User: What surface of the target does this minibinder cover? The target is a histidine phosphatase family protein from a Candidatus Competibacteraceae bacterium.

Target: MALFIIRHGETAGNVGGIVQFPDVPLNERGLTQARLAGKRLRNANLVRIIASDYDRTRMTAEQIQAETNAPLEFNELLRERHFGDLRGKSHSEIGDLHHPELAPPNGETWPMFHRRVDQAWAMMQAAAAEADGDVAIVTHGLVCFSLALRHLQTPEDYQATPTFGNTSITQVEPAPPWRALLINCCAHLDELNADRTERGRSV

Starting binder: QLTPQEKKRLRQLKKFYEKNPDEFERYLEAYRRRGGSAGFRFDPSYFSPDIDSESLTLFFQMMSALDMDLEEYIAILKSVPD

A model of the two together, with the target as the first chain:
């Protein structure tokens, strides 16, 4: 049994470097990424999918559901850090999104965000303990970062990073010490990424 | 209090802190001179351009997650056993 943690697929906001509203959908490449993640997860025994209710995470989870037939439910605790009035602005206007003093007006401070992820983690632990199979969690990049920072036992050679790939898969043993057997893995995208390189580069 | 995963992460960040003693000493001096958390803003220019920027991000994100000021955080880092 395993706990799988998946970041949503690519959006136009990811490509454009824009802080996203909840209703920004996957782009065409993001849908393909999500389908490939779902095809990879056919090898698991998924009995439950729990997703953030934002459009990009919902759409990612729906592709995984289509490939695995697992029941899908939503939990607001899995939402991205709330960027309040900064939503719609470019990353270049805001600067470093990981700046420890970044406190978006009408959004979450870092301490508020990390505390909400602690609550999400408690929900995830309960879901893993109750399941008679594998559980998939579909969420956002900074949620993955917060989990890896404080809750997962990461491999000794892992250099932690705040960035997680679109549809990256983190695979966790579903009991203490919550060992991440795999972290931020995008191997299901290898052919897709190779095709982009070949088309984007010609001698 | 601190979970086993938090203690493990703090041991890793303690090593990062100890590898950069001059940078962190200068940073702490500036922090204190400017009135602690009330008067000080995070400024990465106190750190060498060659510093591991991901470790620096993790260092300060862990401080934020524990909701501590810098002096409290350094004290906890130093207290974590090997």
């Amino acid at each position: 049994m395993a706990l799988f943690i998946i970041r949503h697929g690519e959006t136009a906001g990811n490509v454009g470097g824009i802080v996203q509203f909840p209703d920004v959908p996957l782009n065409e490449r993001g849908l393909t990424q999500a389908r490939l993640a779902g095809k990879r997860l056919r090898n698991a025994n998924l009995v439950r999918i729990i997703a953030s209710d934002y459009d990009r995470t919902r759409m990612t989870a729906e592709q995984i559901q289509a490939e695995t037939n697992a029941p899908l439910e939503f939990n607001e605790l899995l939402r991205e850090r709330h960027f309040g009035d900064l939503r719609g602005k470019s990353h270049s206007e805001i600067g470093d999104l990981h700046h420890p003093e970044l406190a978006p007006p009408n959004g979450e401070t870092w301490p508020m965000f990390h505390r909400r992820v602690d609550q999400a983690w408690a929900m995830m632990q309960a879901a893993a303990a109750e399941a008679d199979g594998d559980v998939a969690i579909v969420t956002h990049g900074l949620v993955c970062f917060s989990l890896a920072l404080r809750h997962l036992q990461t491999p000794e050679d892992y250099q932690a990073t705040p960035t997680f790939g679109n549809t990256s898969i983190t695979q966790v043993e579903p009991a203490p010490p919550w060992r991440a057997l795999l972290i931020n893995c995008c191997a299901h995208l290898d052919e897709l990424n190779a095709d982009r390189t070949e088309r984007g580069r010609s001698v | 209090q601190l979970t086993p995963q938090e203690k493990k992460r703090l041991r890793q960040l303690k090593k990062f802190y100890e590898k950069n003693p001059d940078e962190f000493e200068r940073y702490l001096e500036a922090y204190r001179r400017r009135g602690g958390s009330a008067g000080f803003r995070f400024d990465p220019s106190y750190f060498s351009p060659d510093i591991d920027s991901e470790s620096l991000t993790l260092f300060f994100q862990m401080m934020s997650a524990l909701d501590m000021d810098l002096e409290e955080y350094i004290a906890i880092l130093k207290s974590v056993p090997d």

Expert: It covers a patch of helices and loops. The binder's first helix meets target residues around Leu149 and Arg150, its third helix lies across Pro100, Trp110, His114 and Phe145, and a loop reaches Glu101. All structures and binding effects here are predictions from computer-built interfaces, not measurements.

User: What does T3Y+R9Q+A65Q do?

Expert: Computed binding goes down sharply, and no reliable complex emerges. In the starting design, binder Arg9 hydrogen-bonds to the target's Thr154 and the backbone of Ala148 and Leu149. Ala65 rests on target His114 and Arg150, which Thr3 only grazes. Lost bonds or added bulk could be responsible, but the mutations can't be separated.

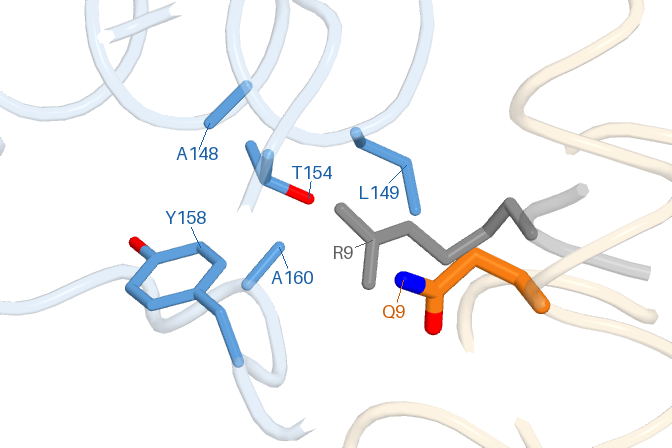
R9Q near target Ala148, Leu149 and Thr154, with the old side chain gray, the new one orange and target residues blue. Here and below, any dashes link polar atoms that lie close in one sampled model; the discussion ignores those that don't recur across predictions.

User: How about Q5M+F42Q?

Expert: It ranks about level with the start, which remains the current lead. Met5 trades Gln5's contacts with target His151 and Pro177 for Leu152 and Gln153. Gln42 still touches target Glu101 but loses Phe42's backbone bond to it and the packing on His99 and Pro100. Gains and losses may cancel.

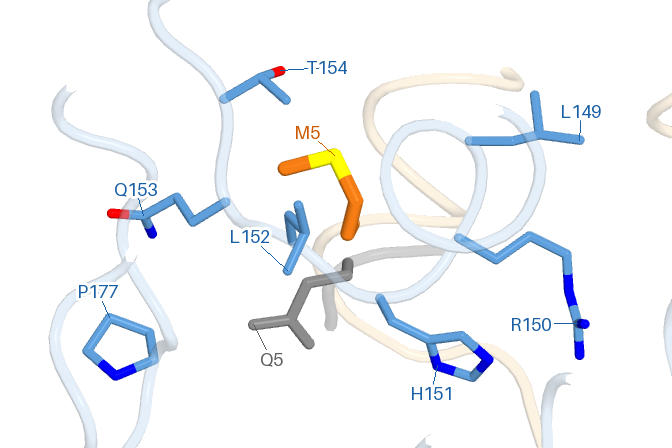
Q5M beside target His151, Leu152, Gln153 and Pro177.

User: And A65L?

Expert: This ranks far lower, with no dependable binding pose. Alanine's methyl group sits against target His114 and Arg150, and leucine probably needs more room than they leave.

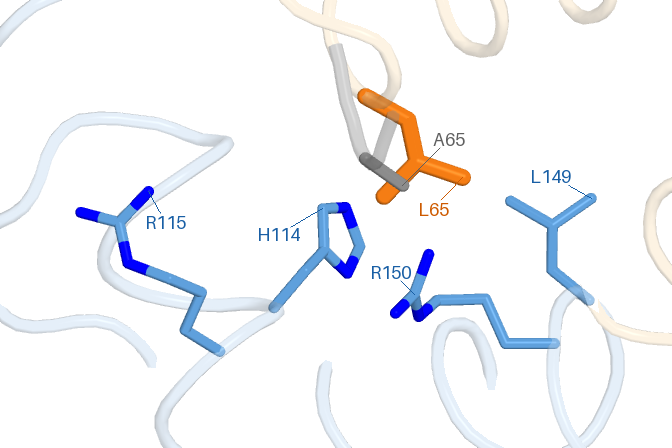
A65L next to target His114 and Arg150.

User: What happens with L58Y+Q61Y+S64I?

Expert: Computed binding goes down steeply, leaving no trustworthy pose. Binder Leu58 lies on target Phe145 and Ala160. Gln61 contacts Trp110 and Phe145 while hydrogen-bonding to His114 and the His98 backbone, and Ser64 skims the surface. Enlarging all three may overcrowd this helix face, though none can be singled out.

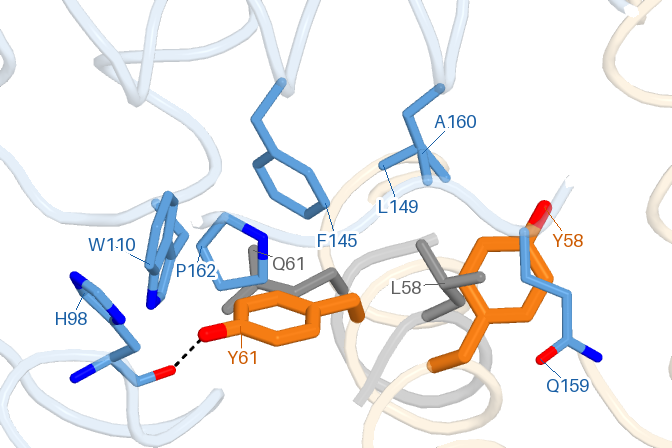
L58Y and Q61Y among target His98, Trp110, Phe145 and Ala160.

User: What about A65T?

Expert: It too ranks far lower and can't be placed with confidence. Threonine is only modestly larger than alanine, but it branches beside the backbone and suits helices less well. The space by target His114 and Arg150 seems tight.

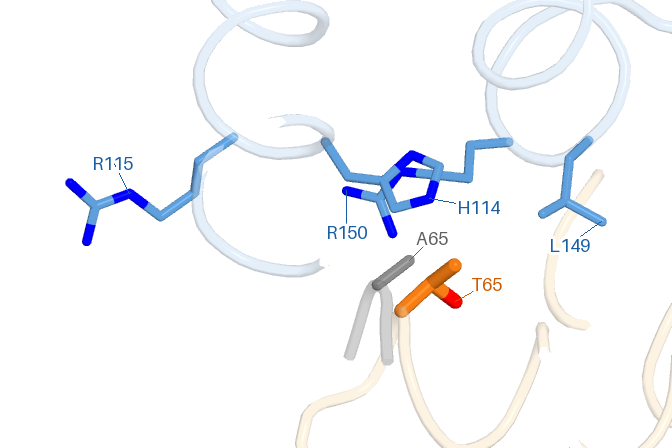
A65T facing target His114 and Arg150.

User: And A65W?

Expert: Computed binding again goes down heavily, with no credible complex. Tryptophan can stack on histidine or arginine in principle, yet small polar, aliphatic and aromatic replacements all fare badly here. Size is the likeliest common cause.

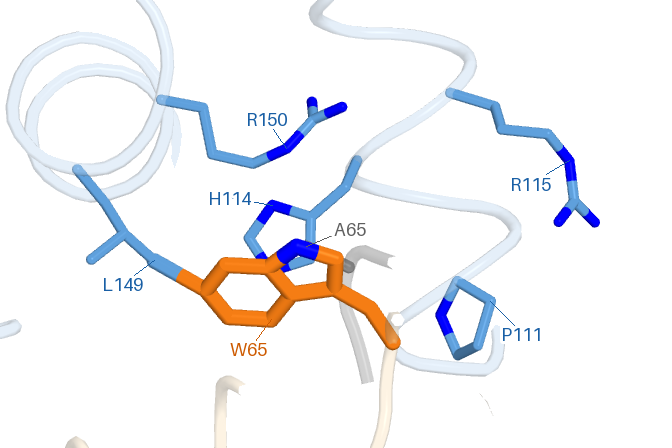
A65W near target Pro111, His114 and Arg150.

User: What does E6F+L58F give?

Expert: A far lower rank and no reliable pose. Phe6 cannot form binder Glu6's salt bridge with target Arg150, and Phe58 puts a rigid ring where leucine fits against Phe145 and Ala160. Either could be enough. The starting design is still the current lead.

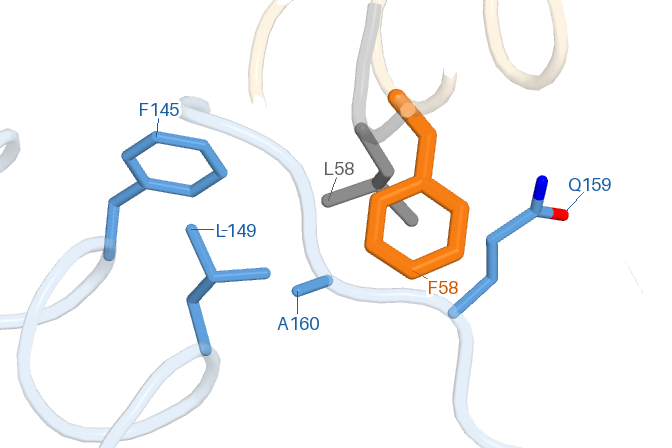
L58F beside target Phe145, Leu149 and Ala160.

User: How does Q61H fare?

Expert: Computed binding goes up, making this the current lead. His61 keeps the hydrogen bond to the target's His98 backbone and the packing on Trp110 and Phe145, giving up the His114 bond but adding contact with Pro100. A flat ring that also donates a hydrogen bond plausibly suits this aromatic pocket. Nearby, binder Leu58 reaches target Leu149, and Ser64 bonds to the Pro100 backbone.

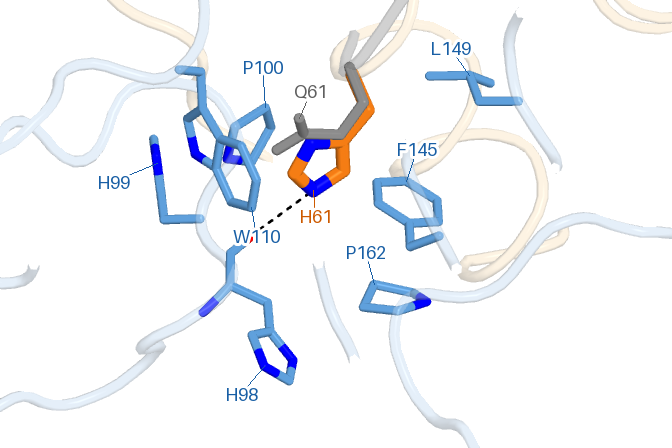
Q61H surrounded by target His98, Pro100, Trp110 and Phe145.

User: What does R9V do to that design?

Expert: It ranks far lower, without a convincing pose. Valine's side chain can make none of Arg9's hydrogen bonds to the target's backbone or Thr154, and its branching is unfavorable in a helix. Both may contribute.

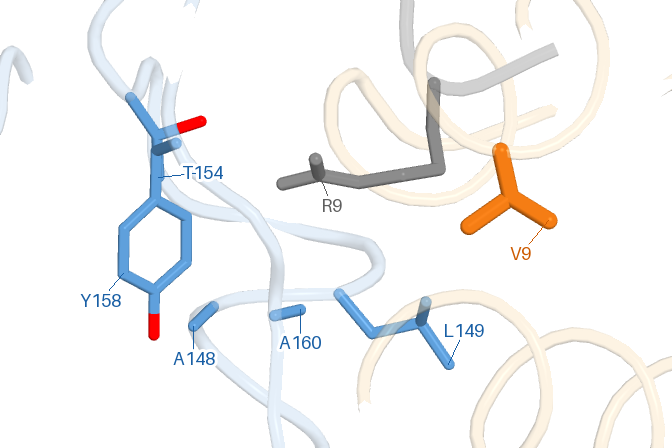
R9V laid onto the earlier design's pose, near target Ala148, Leu149 and Thr154.

User: And H61F+M62L?

Expert: Computed binding is essentially unchanged, so the current lead stays. Phe61 loses the hydrogen bond to target His98 but packs against it and Pro162, as well as Pro100, Trp110 and Phe145. Leu62 keeps Met62's contact with target Leu149 and loses Arg150. Broader ring packing may make up for the missing bond.

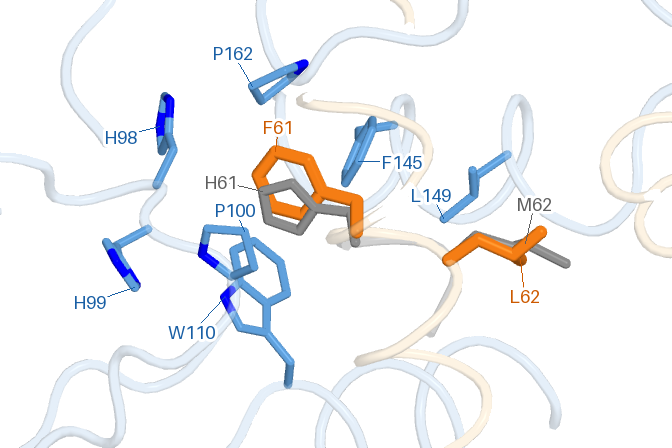
H61F and M62L with target Pro100, Trp110, Phe145 and Leu149.

User: What about H61E?

Expert: Computed binding goes down markedly, and the pose becomes uncertain. Glutamate is shaped much like the original glutamine, so charge is the likely problem. It would bury a carboxylate by target Trp110 and Phe145, with no hydrogen to donate to the His98 backbone.

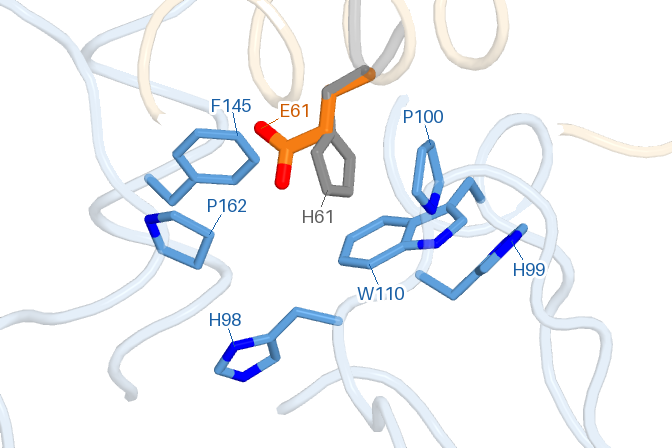
H61E laid onto the earlier design's pose, among target His98, Trp110 and Phe145.

User: How does Y46D+S53P+S64Q turn out?

Expert: It ranks higher and becomes the current lead. Gln64 exchanges serine's bond to the target's Pro100 backbone for packing on Pro100 and Trp110, presumably through its longer reach. Binder positions 46 and 53 make no lasting target contact before or after, but could affect the binder's own shape, so the gain belongs to the set.

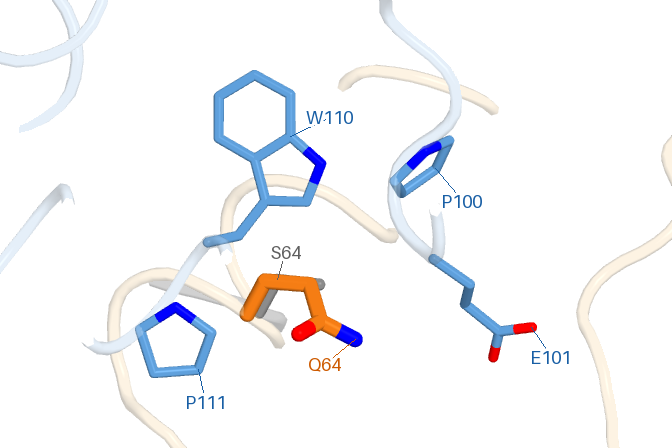
S64Q alongside target Pro100 and Trp110.

User: What does Q5I change?

Expert: The rank holds roughly steady, and the mutation isn't kept. Ile5 spreads over target Arg150 through Gln153, where Gln5 packs only on His151. Binder Asp67 gains a salt bridge to target Arg115, but Ala65 loses its contacts with Arg115 and Arg150, and Gln12 its bond to Tyr158. More local packing brings no net benefit.

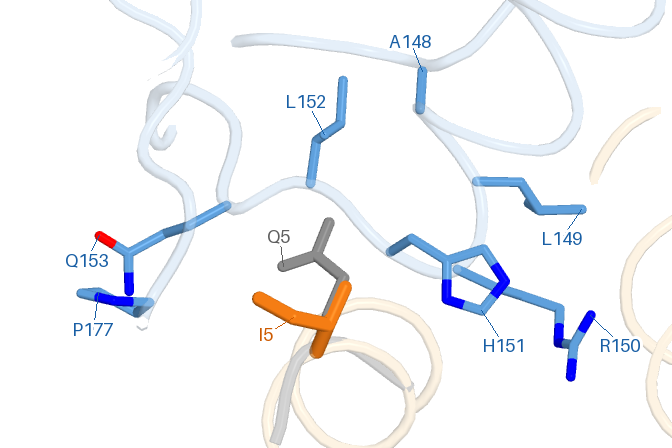
Q5I against target Arg150, His151, Leu152 and Gln153.

User: And R9S+M63R?

Expert: Computed binding goes up, and the pair joins the current lead. Arg63 forms a salt bridge with target Glu101, whereas Met63 has no stable contact. Ser9 keeps only the hydrogen bond to the target's Leu149 backbone, but binder Gln5 now bonds to the backbone of Ala148 and Thr154, both former partners of Arg9. A small donor may let its neighbor move in, which valine's bulk might not allow. This round doesn't isolate either mutation.

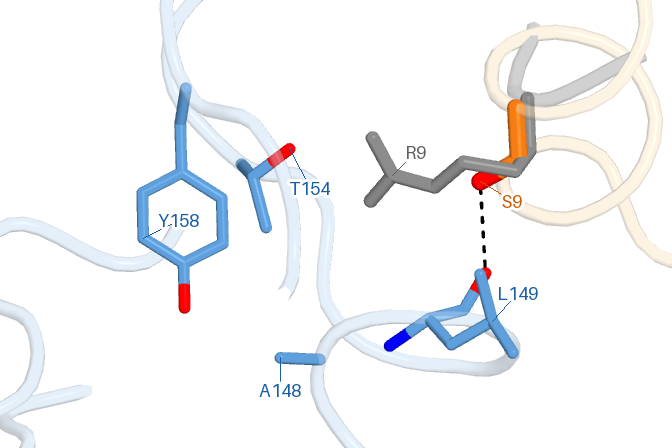
R9S near target Ala148, Leu149, Thr154 and Tyr158.

User: What about F42N?

Expert: It ranks lower, so the current lead stands. Asn42 bonds to and touches target Glu101 but loses Phe42's hold on His99 and Pro100. New contacts from binder Pro44 and Gln64 apparently don't compensate. Glutamine here gives up similar packing without a net cost, though alongside Q5M and in an earlier design, so the ring's value may depend on context.

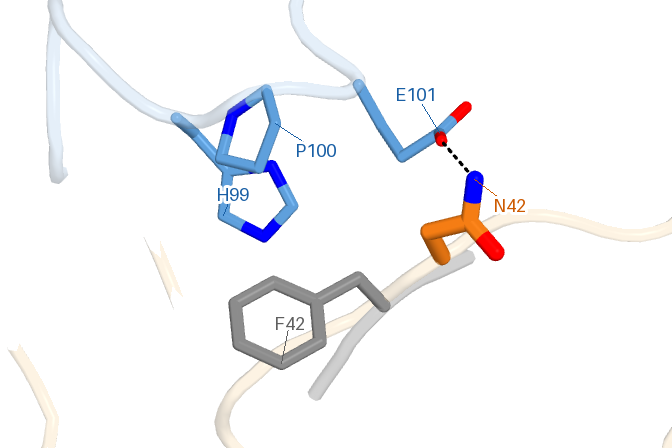
F42N beside target His99, Pro100 and Glu101.

User: Which design is best overall?

Expert: The one carrying R9S+Y46D+S53P+Q61H+M63R+S64Q. It ranks far higher than the start, and its interface is predicted with confidence.

Final binder: QLTPQEKKSLRQLKKFYEKNPDEFERYLEAYRRRGGSAGFRFDPSDFSPDIDPESLTLFFHMRQALDMDLEEYIAILKSVPD

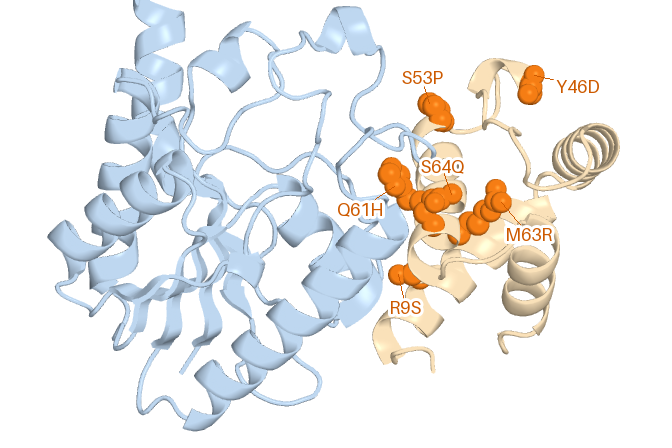
The whole final complex, with the target pale blue, the binder pale orange and side chains that differ from the start as orange spheres.

User: So what does this target want from a binder?

Expert: The predictions favor a close-fitting helix over target Pro100, Trp110, Phe145 and Leu149. Binder position 61 does best with a ring such as histidine, with phenylalanine comparable alongside M62L. Leu58 and Met62 supply flexible hydrophobic packing, and position 65 favors alanine.

Around that core, the best design has Phe42 on the target's His99 to Glu101 loop, Gln64 on Pro100 and Trp110, and salt bridges from Arg63 to Glu101 and from Glu6 to Arg150. Hydrogen-bond donors at binder positions 5 and 9 engage the target's backbone, although position 5 also tolerates hydrophobic residues.

The predictions argue against larger side chains at 65, a negative charge at 61, valine at 9 and asparagine at 42. Aromatics at 58 and loss of Glu6 also look risky, but that evidence comes only from combined mutations.